How can a nanobody grip a surface where acidic side chains, which are costly to take out of water, sit among small nonpolar ones and a few rings? That is the problem posed by this largely helical site on an endonuclease from the Terrabacteria group. All structures and binding effects described here are computed, and none has been tested by experiment.

Target sequence, possibly one domain of the protein: MLPYNKANVLLARQLRAQATPWERRLWRHFLQSHHVRWQRQKPILDYIVDFYCDKAKLIVELDGGGHYTKEQRVADERRTRDLQRLGLTVLRYANSDVDVHFEAVCASIEAEVKRRLGRSN

Starting nanobody (VHH): EVQLLESGGGEVQPGGSLRLSCAASGFTFDDETMSWYRQAPGKQREWVSVIFDGGPIAYAESVKGRFTISRDNAKNTLYLQMSSLRAEDTAVYYCAKDVYRGGIAVAYWGQGTLVTVKP

Predicted structure:
Amino acid sequence: MLPYNKANVLLARQLRAQATPWERRLWRHFLQSHHVRWQRQKPILDYIVDFYCDKAKLIVELDGGGHYTKEQRVADERRTRDLQRLGLTVLRYANSDVDVHFEAVCASIEAEVKRRLGRSN
Amino acid sequence: EVQLLESGGGEVQPGGSLRLSCAASGFTFDDETMSWYRQAPGKQREWVSVIFDGGPIAYAESVKGRFTISRDNAKNTLYLQMSSLRAEDTAVYYCAKDVYRGGIAVAYWGQGTLVTVKP
């Protein structure tokens, strides 16, 4: 079982109710019916990740894209390293990728799930 | 201003290989989503491959296993390695970058490079 901050359970429930349009689209049209189980707004360590697949040890995150501050970029790199130390892989997509390349986003997630499950088996 | 210049096209026999290049300027290339499209004579432009910010990659089913997209951020260059080429791969190939303007996604395109696979 992955370590998590129990205080984030309530916040995660609130975030699921406030999903962005891009999170809603990816969930409704791909992840909700995917052949492996996904969880939305999963608490892991002190983080809440957008989408998590336990079977593949895979995190998918959507962000607004555009210009990151240096501080945001450093924080994102630290977040990724922390999650990687738990054996998790993080895939990141911009919201515009969901708008313009939706089927490609889904295909790249599927490919990574297959790769990680194929290695386990 | 965004500028994309494709090169590396040419004539090739079936089963042959080519590497296309796209030199990019006028924007911060690093980690931007970049894609390849192609347009055969008399047909609509179709998506071929995309490389996303952070590294995930996807391909159209018709080219999967034969084409490889990659980038070199130090050279501001996007690549498409094509192998096992077939007659149906004959097309003008375009490098593309999508951006948001006023909440609408728009594409910048290069002029394209012609790939001809002889019958």
């Amino acid at each position: 079982m992955l370590p998590y901050n129990k205080a984030n359970v309530l916040l995660a429930r609130q975030l699921r109710a406030q999903a962005t349009p891009w999170e809603r689209r990816l969930w409704r049209h791909f992840l909700q019916s995917h052949h492996v189980r996904w969880q939305r707004q999963k608490p892991i360590l002190d983080y809440i990740v957008d989408f998590y697949c336990d079977k593949a040890k895979l995190i998918v995150e959507l962000d607004g894209g555009g210009h990151y501050t240096k501080e945001q970029r450093v924080a994102d790199e630290r977040r990724t390293r922390d999650l990687q130390r738990l054996g998790l892989t993080v895939l990141r997509y911009a919201n515009s990728d969901v708008d313009v390349h939706f089927e490609a986003v889904c295909a790249s997630i599927e490919a990574e799930v297959k790769r990680r499950l194929g290695r386990s088996n | 201003e965004v500028q994309l210049l494709e090169s590396g096209g040419g004539e090739v026999q079936p089963g042959g290989s080519l590497r296309l290049s796209c030199a990019a300027s006028g924007f911060t290339f690093d980690d931007e989503t970049m894609s390849w499209y192609r347009q055969a004579p008399g047909k609509q432009r179709e998506w071929v491959s995309v490389i996303f910010d952070g590294g995930p990659i996807a391909y159209a089913e018709s080219v999967k296993g034969r084409f490889t997209i990659s980038r070199d951020n130090a050279k501001n260059t996007l690549y498409l390695q094509m192998s096992s080429l077939r007659a149906e791969d004959t097309a003008v190939y375009y490098c593309a970058k999508d951006v948001y303007r006023g909440g609408i996604a728009v594409a910048y395109w290069g002029q394209g490079t012609l790939v001809t696979v002889k019958p």

Residues are numbered sequentially along each chain, not by an antibody scheme. Each design mutates the running best, which at first is the starting nanobody.

## Design 1: Asp53

What happens when p.Asp53Gly removes an acidic side chain from the binder's CDR2 loop?

Result: The mutation is predicted to strengthen binding greatly. Binder Asp53 only grazes target Arg92, and glycine makes no lasting contact, but binder Pro56 now rests against target Leu91. Glycine's flexible backbone may let the loop settle closer to that strand. This design becomes the running best.

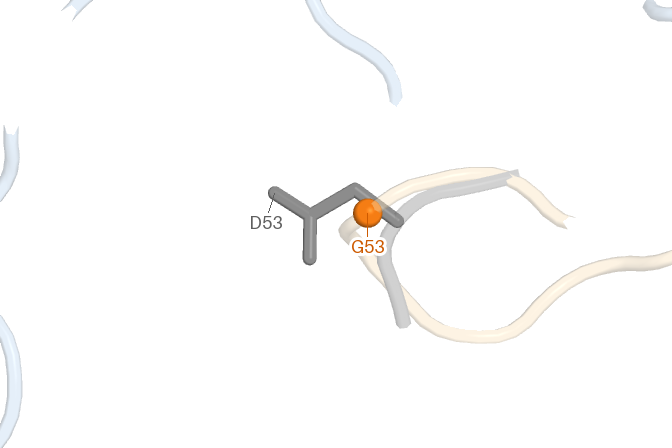
Close-up of p.Asp53Gly, with no target residue near enough to draw; close-ups show old side chains in gray, new ones in orange and target residues in blue. Here and below, any dashes link polar atoms that lie close in one sampled model; the description keeps to bonds found in a majority of the models.

## Design 2: Val50

How does p.Val50Asp, which puts a charge on a nonpolar CDR2 position, affect binding?

Result: A large weakening is predicted. Binder Val50 lies against target His101, whereas the aspartate variant cannot be placed reliably on the target. The cost of burying a carboxylate is a likely cause.

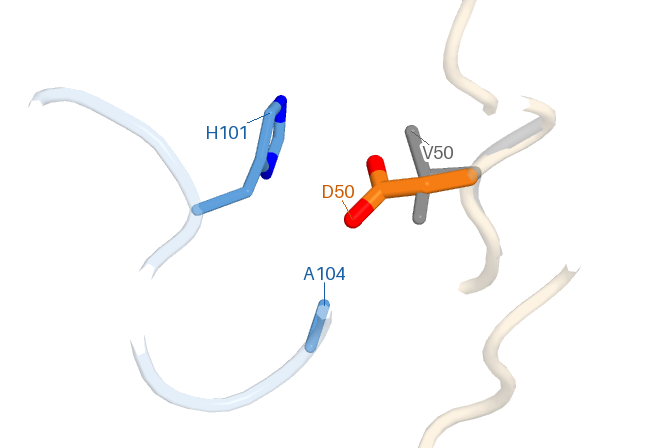
The p.Val50Asp variant overlaid on the earlier design's pose, with target His101 and Ala104.

## Design 3: Gly54

What does a large aromatic ring do in CDR2, as in p.Gly54Trp?

Result: It is predicted to weaken binding. Binder Gly54 just brushes target Arg92, while tryptophan spreads over target Tyr68, Arg92, Tyr93 and Ala94. However, binder Thr33 loses its packing against target Asp97. The ring may win its new contacts by disturbing the fit elsewhere.

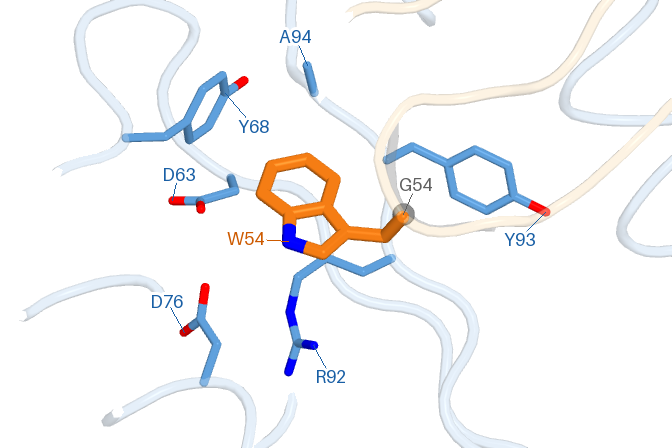
The p.Gly54Trp site with target Asp63, Tyr68, Asp76, Arg92, Tyr93 and Ala94.

## Design 4: Asp98

What follows when p.Asp98Gly takes a carboxylate out of CDR3?

Result: Binding is predicted to strengthen. Binder Asp98 leans on target Val100 and hydrogen-bonds to target His101; glycine keeps only a faint contact with that valine. In exchange, the binder's framework Trp47 gains packing and a hydrogen bond with target Glu103, and binder Val50 reaches target Ala104. The old hydrogen bond may not repay the cost of stripping water from a charge in an already acidic patch. The running best now carries Gly53 and Gly98.

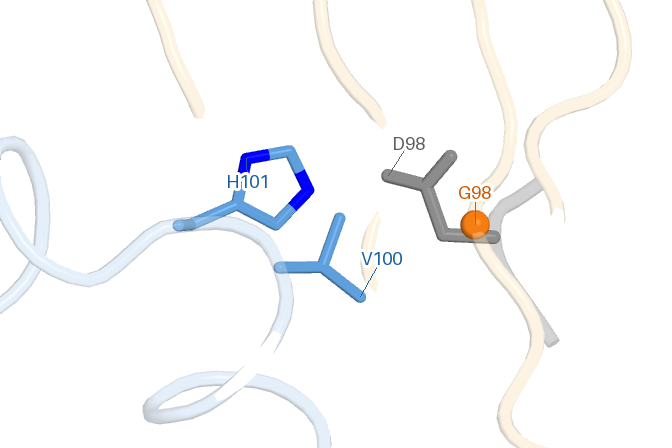
The p.Asp98Gly site beside target Val100 and His101.

## Design 5: Ala107

Does it matter if p.Ala107Thr makes a small CDR3 residue branched and polar?

Result: The change is predicted to strengthen binding. Binder Ala107 has no persistent target contact, while threonine lightly touches target Val100. Binder Trp47 also gains packing against the target's own Ala107. With so little direct contact, the benefit may be indirect. Thr107 joins both glycines in the running best.

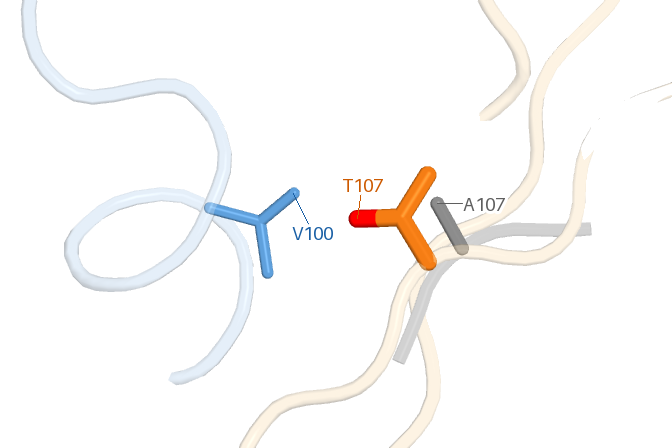
The binder's p.Ala107Thr mutation with target Val100.

## Design 6: Ala58

How does the binder fare when p.Ala58Tyr replaces a CDR2 methyl group with a much larger aromatic side chain?

Result: Predicted binding weakens sharply. Binder Ala58 fits against target Ala104 and Ala104's neighbour one helical turn away, Ser108. The tyrosine variant has no dependable bound model, which suggests too little room for a ring against this helix.

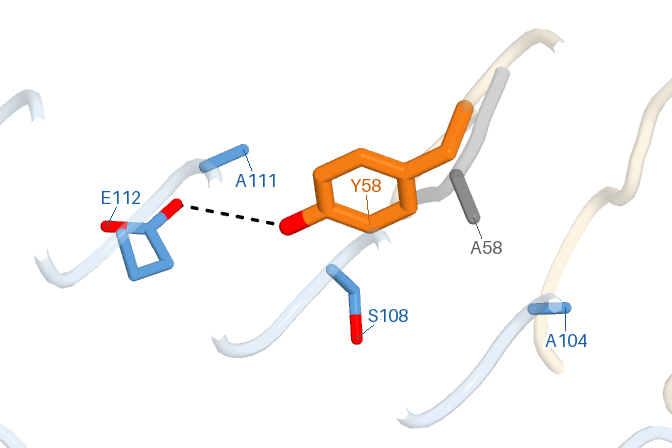
The p.Ala58Tyr site with target Ala104, Ser108, Ala111 and Glu112.

## Design 7: Phe52

What is the effect of p.Phe52Leu, which keeps a CDR2 position hydrophobic but removes its ring?

Result: The mutation is predicted to weaken binding greatly. Binder Phe52 nestles among target Tyr93, Asp97, His101, Ala104 and Val105; with leucine, the binder's placement becomes uncertain. A smaller, branched side chain probably cannot span the surface that the flat ring covers.

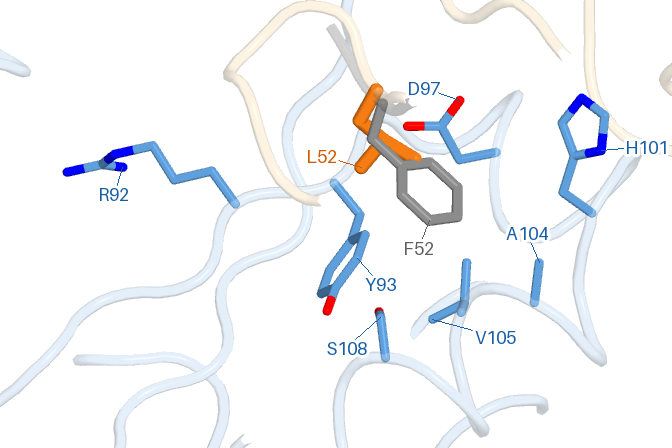
The p.Phe52Leu variant overlaid on the earlier pose, with target residues including Tyr93, Asp97, His101, Ala104 and Val105.

## Design 8: Pro56

What if p.Pro56Ile exchanges the CDR2 proline for a branched hydrophobic residue?

Result: Much weaker binding is predicted. Both residues contact target Leu91 and Tyr93, so the differences lie elsewhere. Binder Tyr100 and Ala105 pick up target Asn95 and Asp99, respectively, but binder Val50 and Phe52 both lose target His101, and binder Trp47 loses its hydrogen bond to target Glu103. Proline's rigidity may hold CDR2 in a shape that seats the whole interface.

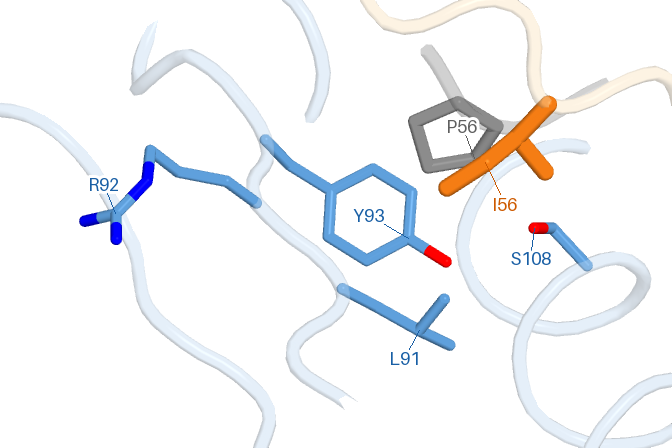
The p.Pro56Ile site with target Leu91, Arg92, Tyr93 and Ser108.

## Design 9: Tyr100

How does one aromatic residue compare with another when CDR3 receives p.Tyr100Trp?

Result: The swap is predicted to weaken binding. Binder Tyr100 lies against target Ser96 and Asp99 and hydrogen-bonds to the latter. Tryptophan retains only the Asp99 packing, and the binder's framework Tyr37 loses target His101. Tyrosine seems to position a hydrogen-bond donor in a way the larger ring does not.

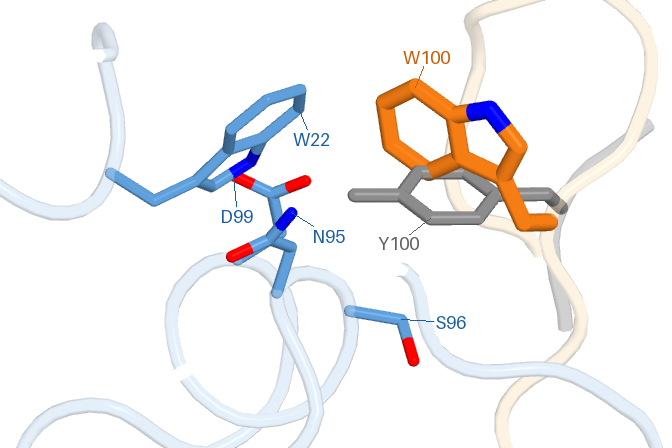
The p.Tyr100Trp site with target Trp22, Asn95, Ser96 and Asp99.

## Design 10: Val50 again

What does a polar but uncharged side chain do at this CDR2 position, as in p.Val50Gln?

Result: It is predicted to weaken binding severely. In the running best, binder Val50 meets target His101 and Ala104, while the glutamine variant yields no trustworthy arrangement. Since aspartate fares similarly, charge alone is an unlikely explanation: the spot appears to favor a compact nonpolar group.

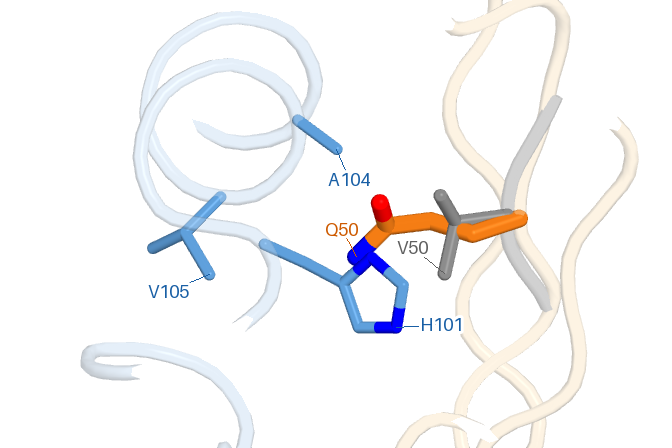
The p.Val50Gln variant overlaid on the earlier pose, with target His101, Ala104 and Val105.

## Design 11: Ser35

What happens when p.Ser35Tyr moves a CDR1 hydroxyl out to the end of a ring?

Result: Binding is predicted to weaken greatly. Binder Ser35 scarcely reaches target His101, whereas tyrosine presses on target His101 and Ala104 and hydrogen-bonds to target Asp97. Binder Tyr37, Phe52 and Ala58 also gain contacts. Yet binder Thr33 loses both its hydrogen bond and its packing with target Asp97, and binder Trp47 loses its bond to target Glu103. Tyrosine appears to displace interactions worth more than those it adds.

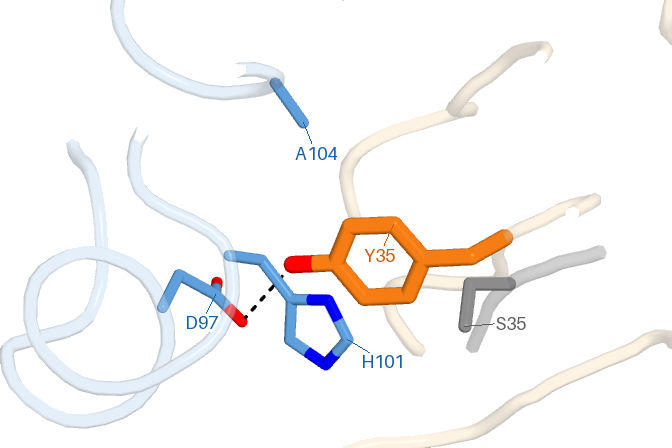
The p.Ser35Tyr site with target Asp97, His101 and Ala104.

## Design 12: Ala58 again

How does a ring smaller than tyrosine's behave here in CDR2, with p.Ala58His?

Result: A large loss of binding strength is predicted. Binder Ala58 sits against target Ala104 and Ser108, but the histidine variant cannot be positioned with confidence. Both rings give the same outcome, which supports the idea of a tight space.

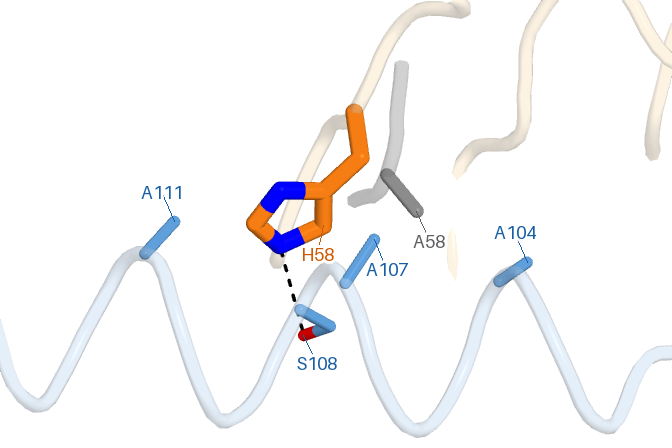
The p.Ala58His site with target Ala104, Ala107, Ser108 and Ala111.

## Design 13: Ser35 again

What comes of making this CDR1 position hydrophobic with p.Ser35Ile?

Result: The mutation is predicted to weaken binding sharply. Isoleucine turns serine's glancing contact with target His101 into packing, but binder Tyr37 loses that same histidine, and binder Trp47 loses both interactions with target Glu103. As with tyrosine, extra bulk may push neighbours off their partners.

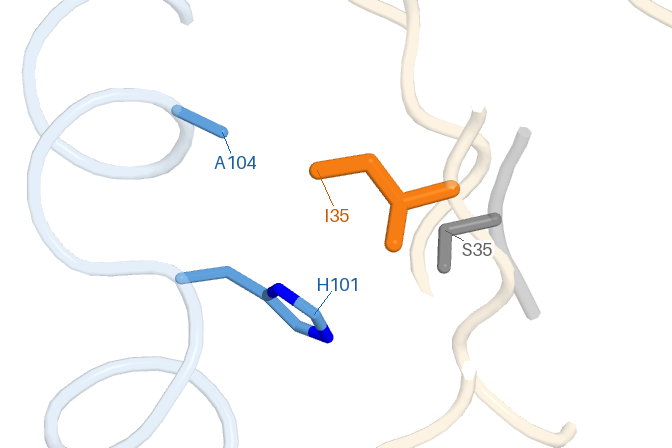
The p.Ser35Ile site with target His101 and Ala104.

## Design 14: Gly98

What if p.Gly98Trp puts the largest side chain where CDR3 once had aspartate?

Result: Predicted binding becomes far weaker. Where binder Gly98 only skims target Val100, tryptophan covers target Val100 and His101. Binder Trp47 also gains His101, but gives up target Glu103 and Ala107. Trp47 lacks its Glu103 contacts with either aspartate or tryptophan at binder position 98, so glycine's advantage may owe more to space than to charge.

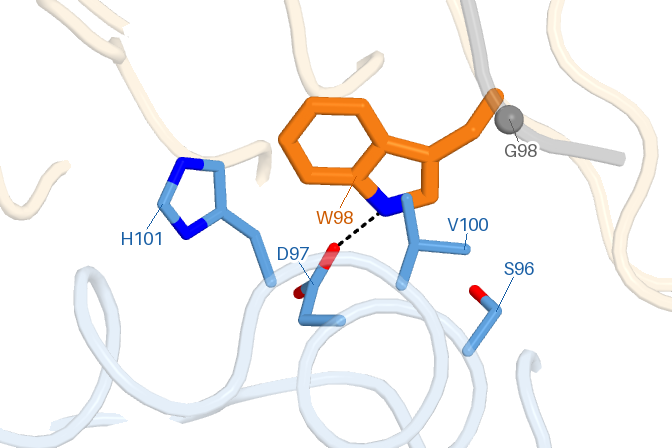
The p.Gly98Trp site with target Ser96, Asp97, Val100 and His101.

## Design 15: Val106

Does exchanging a methyl for a hydroxyl in CDR3, through p.Val106Thr, change anything?

Result: It is predicted to weaken binding. Neither residue keeps a steady hold on the target, although binder Tyr37 loses its packing against target His101. The contacts do not reveal how the effect travels there.

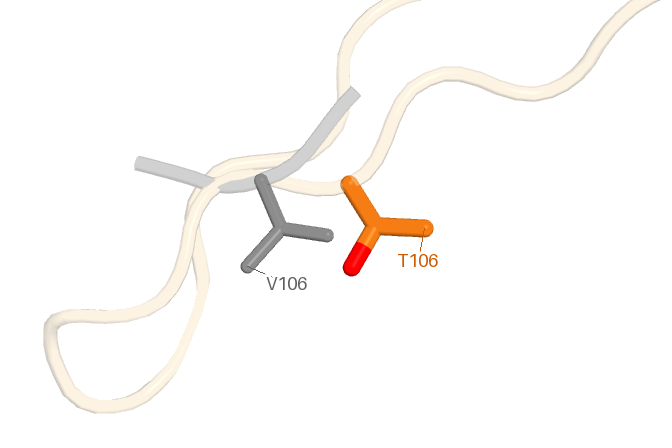
The p.Val106Thr site, with no target residue near enough to draw.

## Design 16: Ile57

How does binding respond when p.Ile57His brings a polar ring into CDR2?

Result: The prediction is a large weakening. Isoleucine and histidine both merely brush target Ser108, yet binder Tyr37 loses target His101 and binder Trp47 loses target Ala107. Isoleucine may support the binder's own structure, though the contacts do not establish this.

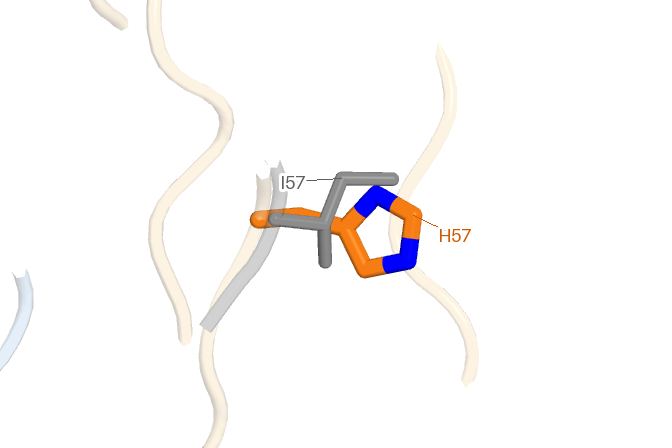
The p.Ile57His site, with no target residue within drawing range.

## Design 17: Ile57 again

What about p.Ile57Thr, which keeps this CDR2 side chain branched but makes it smaller and polar?

Result: This mutation is also predicted to weaken binding greatly. The faint contact with target Ser108 persists, but binder Trp47 loses its hydrogen bond to target Glu103 and its packing against target Glu103 and Ala107. Branching alone seems insufficient; isoleucine's nonpolar bulk may be what counts.

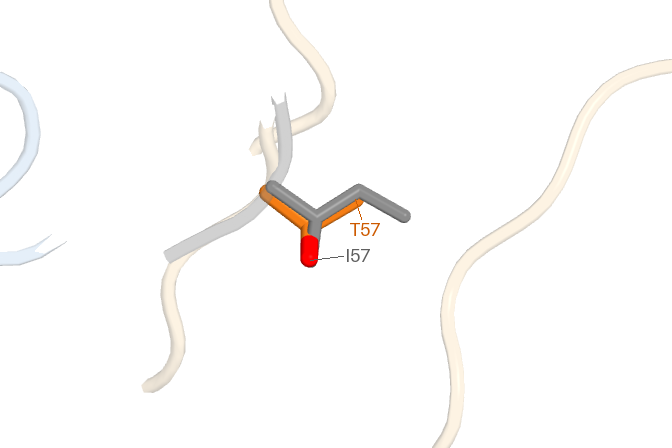
The p.Ile57Thr site, with no target residue close enough to show.

## The overall best

Design 5, carrying p.Asp53Gly/p.Asp98Gly/p.Ala107Thr, ranks highest and is predicted to bind far more strongly than the starting nanobody. Its interface is modelled with confidence.

Its sequence: EVQLLESGGGEVQPGGSLRLSCAASGFTFDDETMSWYRQAPGKQREWVSVIFGGGPIAYAESVKGRFTISRDNAKNTLYLQMSSLRAEDTAVYYCAKGVYRGGIAVTYWGQGTLVTVKP

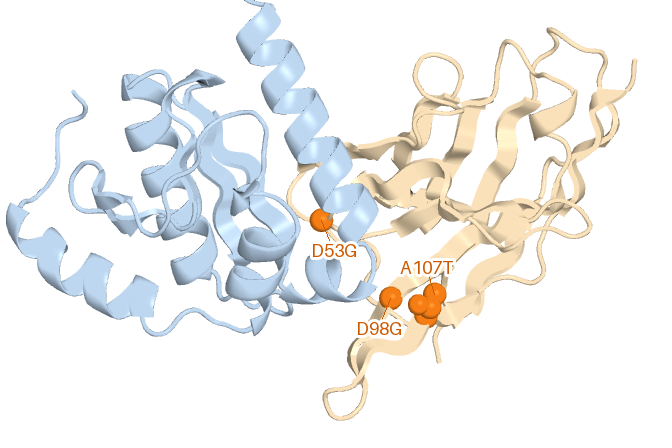
The whole final complex, with the target in pale blue, the binder in pale orange and side chains that differ from the start as orange spheres.

## What this target wants from a binder

The predictions favor a close-fitting, mostly nonpolar center around target His101 and Ala104. On the binder, that means an aromatic Phe52, a compact hydrophobic Val50 and a small Ala58, with Pro56 lying against the target's strand at Leu91 and Tyr93. The binder's framework aromatics take part too: Tyr37 meets target His101, and Trp47 covers target Glu103, Ala104 and Ala107.

Around this center, the favored design pairs the target's acids with neutral hydrogen-bonding residues: binder Thr33 with target Asp97, binder Trp47 with target Glu103, and binder Tyr100 with target Asp99. Binder positions with little direct contact also matter. Among the residues tried, the predictions prefer glycine at 53, 54 and 98, serine at 35, threonine at 107, and nonpolar Ile57 and Val106.

They disfavor polar replacements at binder positions 50, 57 and 106, added bulk at 35, 54, 58, 98 and 100, and loss of the ring at 52 or 56. Above all, they favor preserving the overall fit, since a larger side chain can touch more of this target and still weaken predicted binding when its neighbours lose their partners.